Antibody variants against an avian C-type lectin domain

The site on this C-type lectin domain-containing protein from Neognathae posed a problem of mixed chemistry. Aliphatic side chains and a histidine lay on its strands, while the adjoining loops mixed amides, hydroxyls and acids with more nonpolar groups. An antibody Fv had to cover the greasy surface without stranding polar atoms away from water. Nothing here was measured: every structure and every effect was a computed prediction.

Target sequence: MDQSRKGCSCPHCPEQWVTYRESCYFFSQEKKDWNSSQESCWAQGAHLLVISNTSEIAGLLPEDAHQISLIGLQNRTGSGWTWEDGSKLSGQKVLSNTLVQKCAVLLEGAIHASSCEVFAPRICEKSLQ

Starting Fv: VH: QVQLQESGPGLVKPSETLSLTCTVSGFSVTDYDLHWVRQAPGKGLEWLGVILLSRITLYNTPFTSRLTISVDTSKNQFSLKLSSVTAADTAVYYCARSIDTDFDHWGQGTLVTVSS VL: EIVLTQSPDFQSVTPKEKVTITCRASQSVARFLHWYQQKPDQSPKLLIKHASELQSGIPSRFSGSGSGTDFTLTINSLEAEDAATYYCQQDILFRSTFGQGTKLEIK

This is the structural model for those sequences.
Amino acid sequence: MDQSRKGCSCPHCPEQWVTYRESCYFFSQEKKDWNSSQESCWAQGAHLLVISNTSEIAGLLPEDAHQISLIGLQNRTGSGWTWEDGSKLSGQKVLSNTLVQKCAVLLEGAIHASSCEVFAPRICEKSLQ
Amino acid sequence: QVQLQESGPGLVKPSETLSLTCTVSGFSVTDYDLHWVRQAPGKGLEWLGVILLSRITLYNTPFTSRLTISVDTSKNQFSLKLSSVTAADTAVYYCARSIDTDFDHWGQGTLVTVSS
Amino acid sequence: EIVLTQSPDFQSVTPKEKVTITCRASQSVARFLHWYQQKPDQSPKLLIKHASELQSGIPSRFSGSGSGTDFTLTINSLEAEDAATYYCQQDILFRSTFGQGTKLEIK
Repeated sequence: MDQSRKGCSCPHCPEQWVTYRESCYFFSQEKKDWNSSQESCWAQGAHLLVISNTSEIAGLLPEDAHQISLIGLQNRTGSGWTWEDGSKLSGQKVLSNTLVQKCAVLLEGAIHASSCEVFAPRICEKSLQ
Repeated sequence: QVQLQESGPGLVKPSETLSLTCTVSGFSVTDYDLHWVRQAPGKGLEWLGVILLSRITLYNTPFTSRLTISVDTSKNQFSLKLSSVTAADTAVYYCARSIDTDFDHWGQGTLVTVSS
Repeated sequence: EIVLTQSPDFQSVTPKEKVTITCRASQSVARFLHWYQQKPDQSPKLLIKHASELQSGIPSRFSGSGSGTDFTLTINSLEAEDAATYYCQQDILFRSTFGQGTKLEIK
């Protein structure tokens, strides 16, 4: 009896999720506002996209895509623009001059402010298990 | 003292390129989303496109192959180029700025006639 | 594409009357709907932003209401200078559209 007990759980993303580096991404075409989009990501054990590295965006999206997608970034009273994981916006600018648009979308690789009430597709992200 | 002013040729021949410039004062072209809108004689307003603060351009679907919007920050101007024009492109052309999606200031408009 | 349909296309009105113009969106635009006035040979002028916010310098007889798909511009006690064409505009997803316009004339 030389069968040693080995557990090897090879990480993989769920069906219809895209694997990129250490994360799984879901590109939903279903349109919801920001709060409902976040709840939809949570229901799948994920969260709205948090961008920690700009190359992450380039590797995920077709170069010529015009998709507008909700991401996990909000302008919070007293804290400013903050990612869903609590980190601050670093080195990038959210492109809007107003404080009324307190949510954000990804548009052709750029982060643009949006209304939290806009009905748009979303990008969900979770870590590989 | 926010002002926008369209300029360019008032007459353009069919198949040529319509080229307009919007000169702005009282604000920087880097601080607002910048739009072009047109109005054919006796008709309603037609949104053509926008250049966003990110410098991403978005065009009304019928114009995606013919329209270019660009900005010149050194001259505080933004421009429209519409290629392969026909008589259907005869209109008054307006430039406008937006803040938080509303168009709060407009140029005076310039009539462009497409005719042989 | 989000289509805005205004009603009526044309209305002949008497001074001091209340006038109501509607704008219906083909899908929700939340509160990102704006109203403009255009007099002959003039640029459009912003009246109401975000469905119900009166623009600075606009007389208080103008008001707006609605959200989602159904919006109303109201002119309480119409004045002769209010004879113009009125447009609604939406921009909830960066691509603006305009309604077809409503022309008001004085009887």

HC and LC mark the antibody's heavy and light chains, each numbered sequentially. In the starting model, LC Phe94 in CDR-L3 lay against target Ile68, Val105, Leu107 and His112, and CDR-H2 met some of the same surface. CDR-H1 and CDR-H3 reached the target loop around Asn97, while CDR-L1 lay by target Ser115 and Glu117. Each design was compared with its parent, the best design up to that point.

Design 1 changed HC aspartate 31 to histidine, HC leucine 53 to aspartate and LC alanine 30 to lysine. HC Asp31 had made a backbone hydrogen bond to target Asn97, HC Leu53 had rested on target Leu95 and Ser96, and LC Ala30 had touched target Glu117. Predicted affinity decreased sharply. No reliable binding pose emerged. A carboxylate beside target Leu95 may have been costly to strip of water, but the three effects could not be separated.

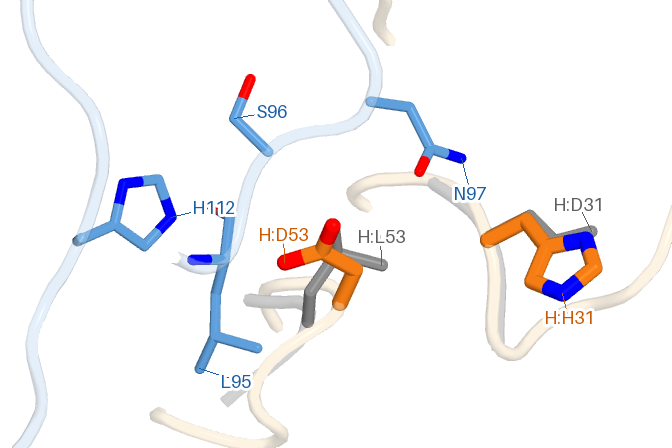
HC leucine 53 to aspartate and aspartate 31 to histidine are laid onto the parent's pose, with old side chains gray, new ones orange, and target Leu95, Ser96, Asn97 and His112 blue. Throughout, dashed lines are the polar contacts of just the one model drawn; a bond that most other predictions lack is treated as absent in the text.

Design 2 took LC alanine 30 to valine, LC glutamine 55 to glutamate and LC isoleucine 92 to threonine. The alanine had touched target Glu117 and the isoleucine target Val118, while the glutamine had no regular partner. Predicted affinity was essentially unchanged, and the parent stayed. LC Val30 reached target Phe119 as well as Glu117, but LC Thr92 let go of target Val118, which LC Phe32 picked up. LC Leu93 met target Ala120, and HC Asp100 gained a hydrogen bond to target Gln101 as HC Asp31 lost its own to Asn97. Gains and losses plausibly cancelled.

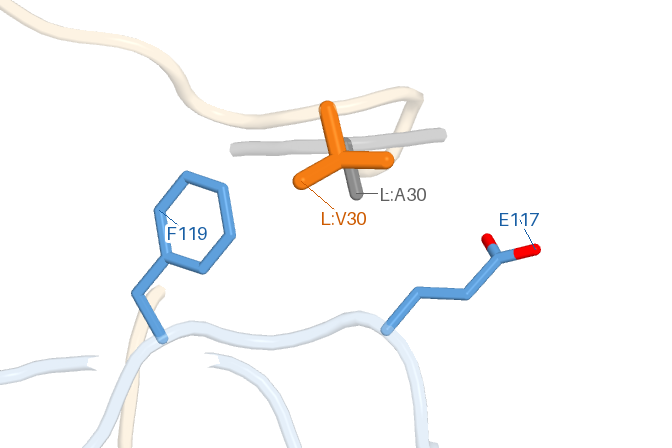
LC alanine 30 to valine is shown beside target Glu117 and Phe119.

Design 3 combined HC valine 29 to alanine, HC leucine 53 to isoleucine and HC threonine 101 to aspartate. The valine had made no lasting target contact, the leucine had covered target Leu95 and Ser96, and the threonine had grazed target Gln101. A large decrease in predicted affinity followed. The complex was too uncertain to read, though branching closer to the backbone at HC 53 might have spoiled the fit.

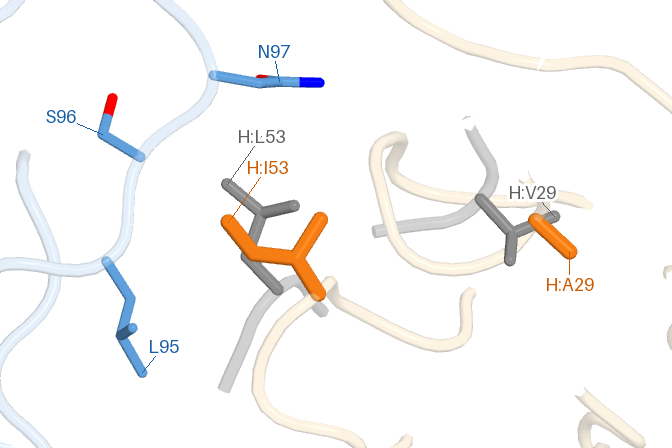
HC leucine 53 to isoleucine and valine 29 to alanine are shown with target Leu95, Ser96 and Asn97.

Design 4 again changed HC leucine 53 to isoleucine and HC threonine 101 to aspartate, now with HC arginine 55 to glycine, at a CDR-H2 position without a regular target partner. Predicted affinity decreased, though less steeply. The pose was again unreliable. Suspicion fell on the two shared substitutions, but neither design isolated either one.

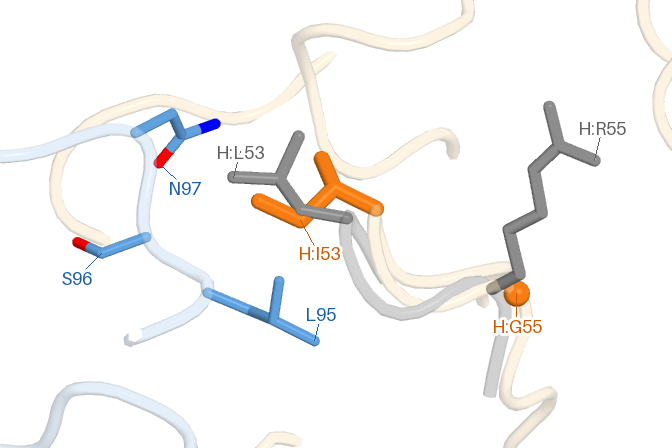
HC leucine 53 to isoleucine and arginine 55 to glycine are shown with target Leu95, Ser96 and Asn97.

Design 5 changed only LC glutamine 55 to valine, in CDR-L2, where the glutamine had stood clear of the target. Predicted affinity held level, and the substitution was set aside. Valine found no partner either, which probably explained the indifference.

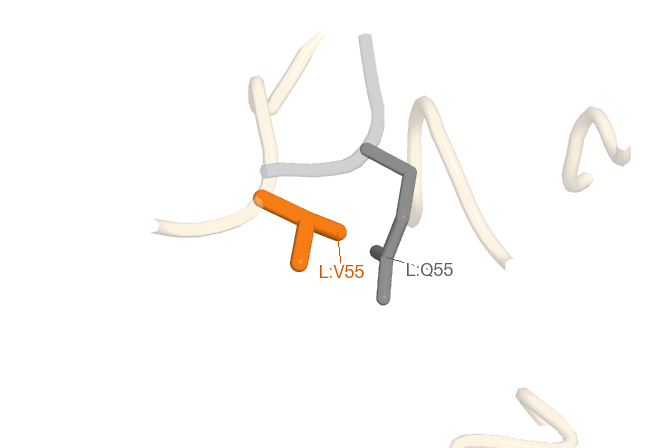
LC glutamine 55 to valine is shown, with no target residue close enough to draw.

Design 6 brought together HC valine 29 to alanine and HC leucine 34 to valine in CDR-H1, and LC aspartate 91 to leucine in CDR-L3. None of the old residues had consistently touched the target. Predicted affinity increased, and this design became the parent. The new residues also stayed off the target, so contacts did not explain the gain. An effect on loop support was possible, but no single substitution could be credited.

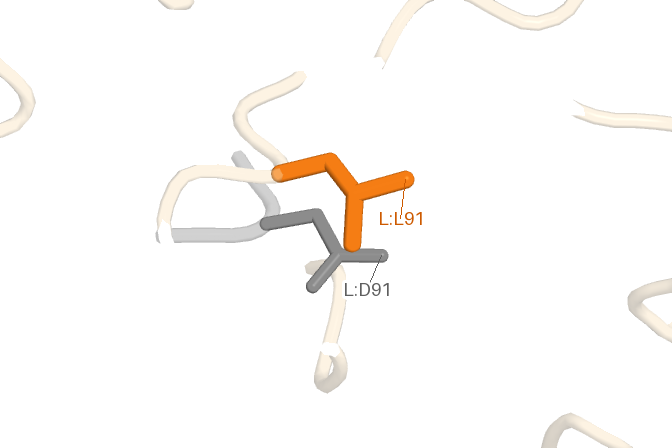
LC aspartate 91 to leucine is shown, with no target residue in drawing range.

Design 7 changed HC tyrosine 32 to tryptophan, HC leucine 58 to tyrosine and LC phenylalanine 94 to tyrosine. The HC residues had brushed target Asn97 and Leu107, respectively, and LC Phe94 had nestled among target Ile68, Val105, Leu107 and His112. Predicted affinity decreased greatly, and the Fv could not be placed with confidence. All three substitutions added bulk, so crowding was plausible, as was a penalty for burying a hydroxyl at LC 94.

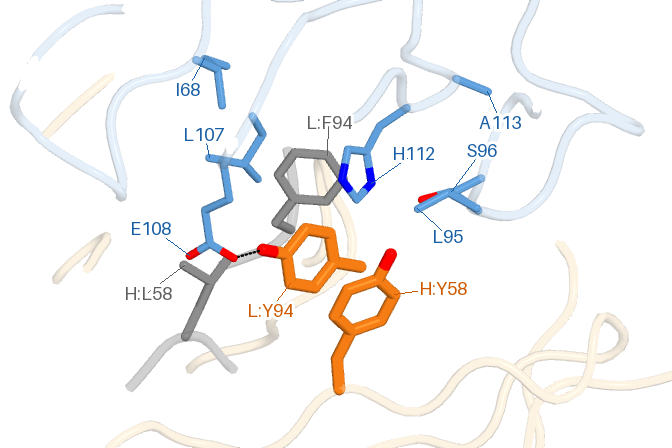
LC phenylalanine 94 to tyrosine and HC leucine 58 to tyrosine are shown near target Ile68, Leu107, Glu108 and His112.

Design 8 took HC aspartate 31 to asparagine, LC phenylalanine 32 to isoleucine and LC phenylalanine 94 to leucine. The aspartate had made the backbone hydrogen bond to target Asn97, LC Phe32 had leaned on target Ser115, and LC Phe94 had covered the aliphatic patch beside target His112. The decrease in predicted affinity was large. HC Asn31 and LC Ile32 only skimmed the old partners, and LC Leu94 kept just target Ile68, although LC Leu93 gained target Ala120. The smaller side chains apparently could not span what the rings had covered, though the HC substitution may have contributed.

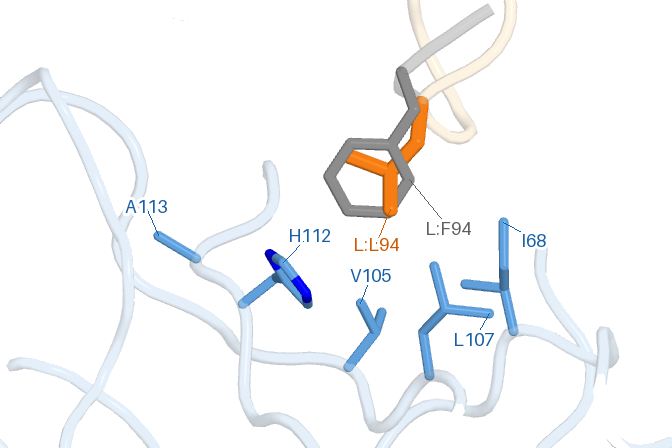
LC phenylalanine 94 to leucine is shown among target Ile68, Val105, Leu107 and His112.

Design 9 repeated LC glutamine 55 to valine on the current parent, where the glutamine still lacked a target partner. Predicted affinity stayed about the same, and the parent was retained. Valine again made no lasting contact, consistent with a position outside the interface.

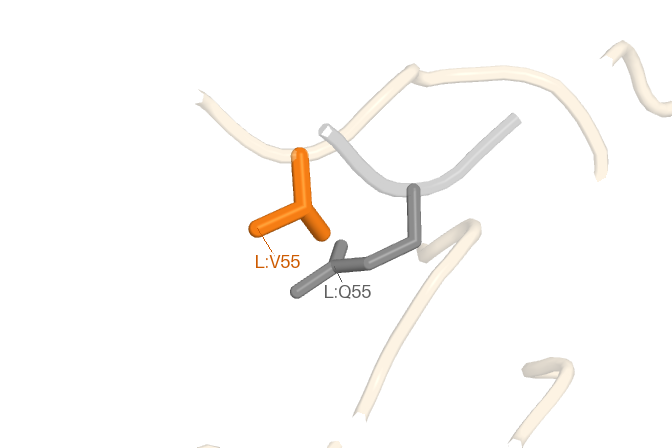
LC glutamine 55 to valine is shown, with no target residue near enough to include.

Design 10 changed HC threonine 101 to aspartate alone. In the parent, this CDR-H3 threonine had rested against target Gln101. Predicted affinity increased, and the substitution was carried forward. The aspartate had no stable target contact in this model, but HC Tyr32 settled onto target Asn97 and LC Leu93 onto target Ala120, while LC Ala30 left target Glu117. A small reseating of the Fv may have been responsible. The result also made HC Ile53 the likelier common liability in designs 3 and 4, although their parent differed.

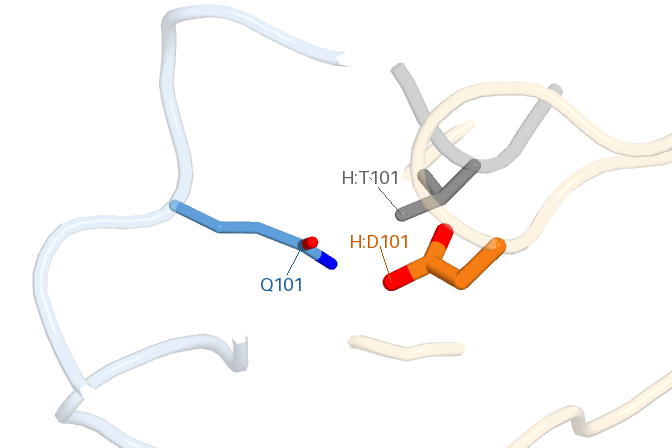
HC threonine 101 to aspartate is shown beside target Gln101.

Design 11 changed the neighbouring HC aspartate 102 to alanine. The aspartate had not steadily engaged the target. An increase in predicted affinity made this the new parent. Alanine did not engage it either, leaving the gain unexplained by contacts. Removing one of three consecutive acids may have eased repulsion within CDR-H3.

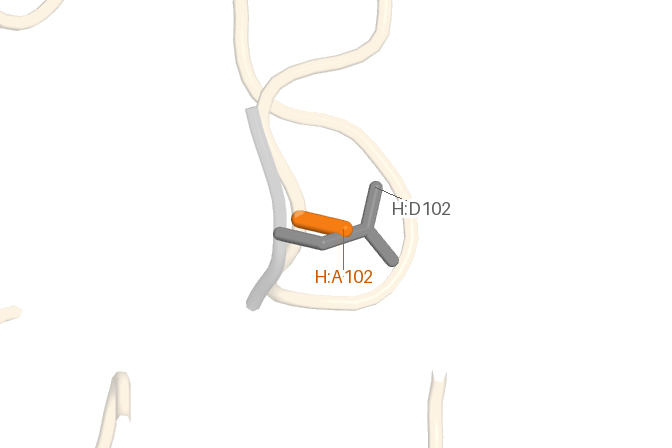
HC aspartate 102 to alanine is shown, with no target residue close enough to draw.

Design 12 took HC serine 54 to threonine in CDR-H2, where the serine had formed a hydrogen bond with target His112. Predicted affinity decreased steeply. Threonine pressed against target Ala110 and His112, but the hydrogen bond was gone. Its extra methyl group probably disturbed the geometry that the bond required, and the added packing did not compensate.

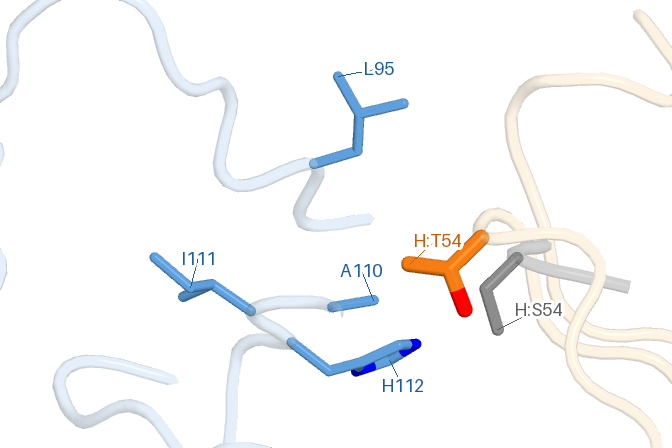
HC serine 54 to threonine is shown with target Leu95, Ala110, Ile111 and His112.

Design 13 changed HC isoleucine 56 to phenylalanine, at a CDR-H2 position that had lain across target Leu107 and Glu108. There was no appreciable change in predicted affinity, so isoleucine stayed. The ring met the same residues, suggesting room for a larger hydrophobic group but no reward for it.

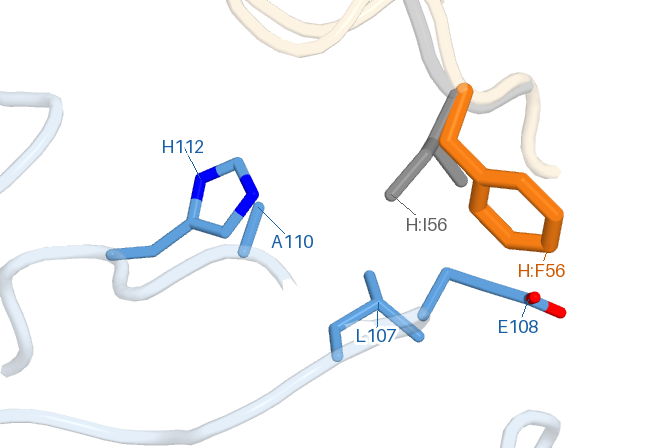
HC isoleucine 56 to phenylalanine is shown with target Leu107, Glu108, Ala110 and His112.

Design 14 changed HC leucine 52 to phenylalanine in the same loop. The leucine had sat against target His112. Predicted affinity showed a large decrease. The ring touched both target Leu107 and His112, LC His50 gained target Val100, and LC Phe94 regained target Leu107, a contact absent in this parent. Meanwhile LC Phe32 lost target Val118. The added bulk may have wedged the Fv into a poorer fit despite the new contacts.

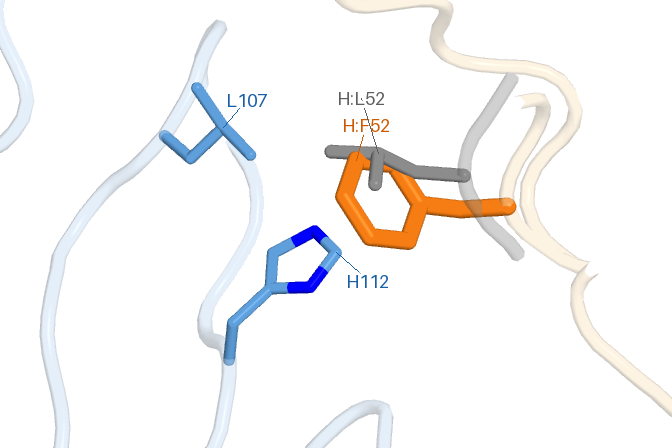
HC leucine 52 to phenylalanine is shown beside target Leu107 and His112.

Design 15 combined HC aspartate 100 to tyrosine, LC isoleucine 92 to tyrosine and LC phenylalanine 94 to leucine. The aspartate had hydrogen-bonded to target Thr98, the isoleucine had touched target Val118, and the phenylalanine had covered target Ile68, Val105 and His112. Predicted affinity decreased sharply, with no trustworthy pose to inspect. HC Tyr100 and LC Tyr92 could have crowded their partners, and LC Leu94 recalled design 8, but the cause remained unresolved.

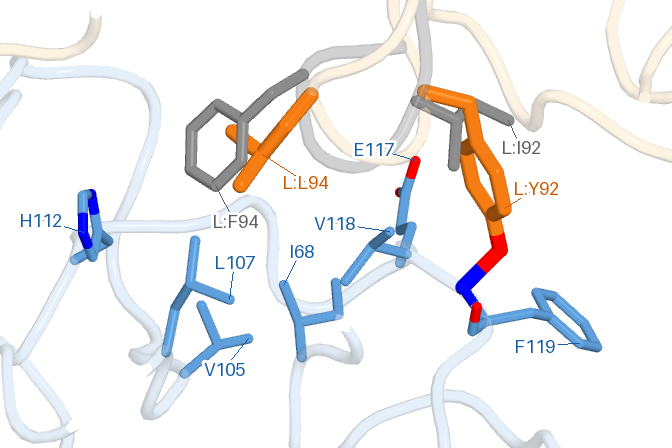
LC phenylalanine 94 to leucine and isoleucine 92 to tyrosine are shown near target Ile68, Val105, His112 and Val118.

Design 16 changed only LC phenylalanine 94 to histidine, replacing the ring that had lain on target Ile68, Val105 and His112. The result was a large decrease in predicted affinity. Histidine kept only a glancing contact with target His112. Its smaller, more polar ring was probably a poor match for the aliphatic patch, an inference that fitted the losses in the mixed designs carrying smaller leucine or more polar tyrosine here.

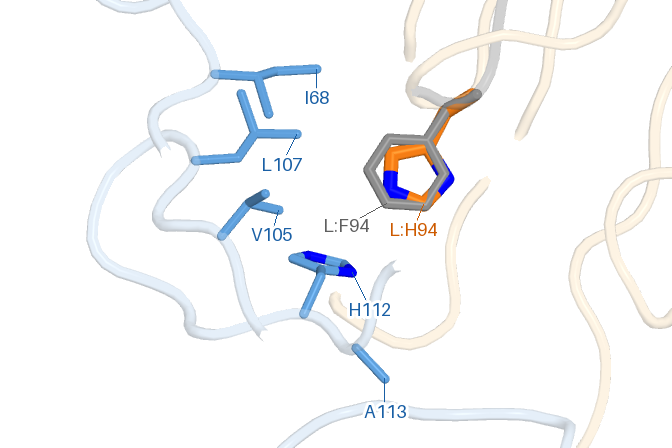
LC phenylalanine 94 to histidine is shown among target Ile68, Val105, Leu107 and His112.

Design 11 was the best overall, with predicted affinity far above that of the start and a moderately confident modelled interface. It carried HC valine 29 to alanine, HC leucine 34 to valine, HC threonine 101 to aspartate, HC aspartate 102 to alanine and LC aspartate 91 to leucine. In its model, HC Asp101 formed a hydrogen bond to target Gln101 that had not been evident in design 10.

Final Fv: VH: QVQLQESGPGLVKPSETLSLTCTVSGFSATDYDVHWVRQAPGKGLEWLGVILLSRITLYNTPFTSRLTISVDTSKNQFSLKLSSVTAADTAVYYCARSIDDAFDHWGQGTLVTVSS VL: EIVLTQSPDFQSVTPKEKVTITCRASQSVARFLHWYQQKPDQSPKLLIKHASELQSGIPSRFSGSGSGTDFTLTINSLEAEDAATYYCQQLILFRSTFGQGTKLEIK

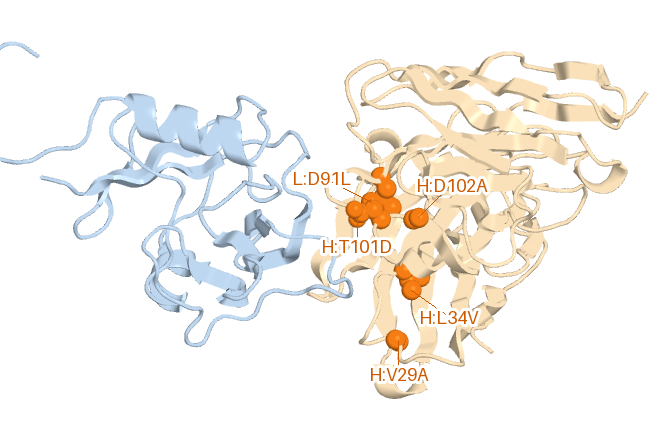
The whole final complex is shown with the target pale blue, the Fv pale orange and the side chains that differ from the start as orange spheres.

For this target, the predictions favored a large nonpolar ring, phenylalanine, at LC 94 against target Ile68, Val105 and His112. Around that histidine they favored a close fit from CDR-H2, with leucine at HC 52 and a small hydrogen-bonding serine at HC 54, while HC 56 accepted isoleucine or phenylalanine. Support for HC Leu53 and LC Phe32 came only from combined substitutions. Aliphatic LC Ile92 and Leu93 covered target Val118, and HC Asp31, Asp100 and Asp101 supplied hydrogen bonds to target Asn97, Thr98 and Gln101, the first through the backbone.

The predictions disfavored extra bulk at HC 52 or 54 and a smaller or more polar residue at LC 94, and were indifferent to the substitutions at LC 55. They favored keeping the central contacts intact and adjusting the residues behind and beside them, including aspartate at HC 101 with a neutral alanine at HC 102.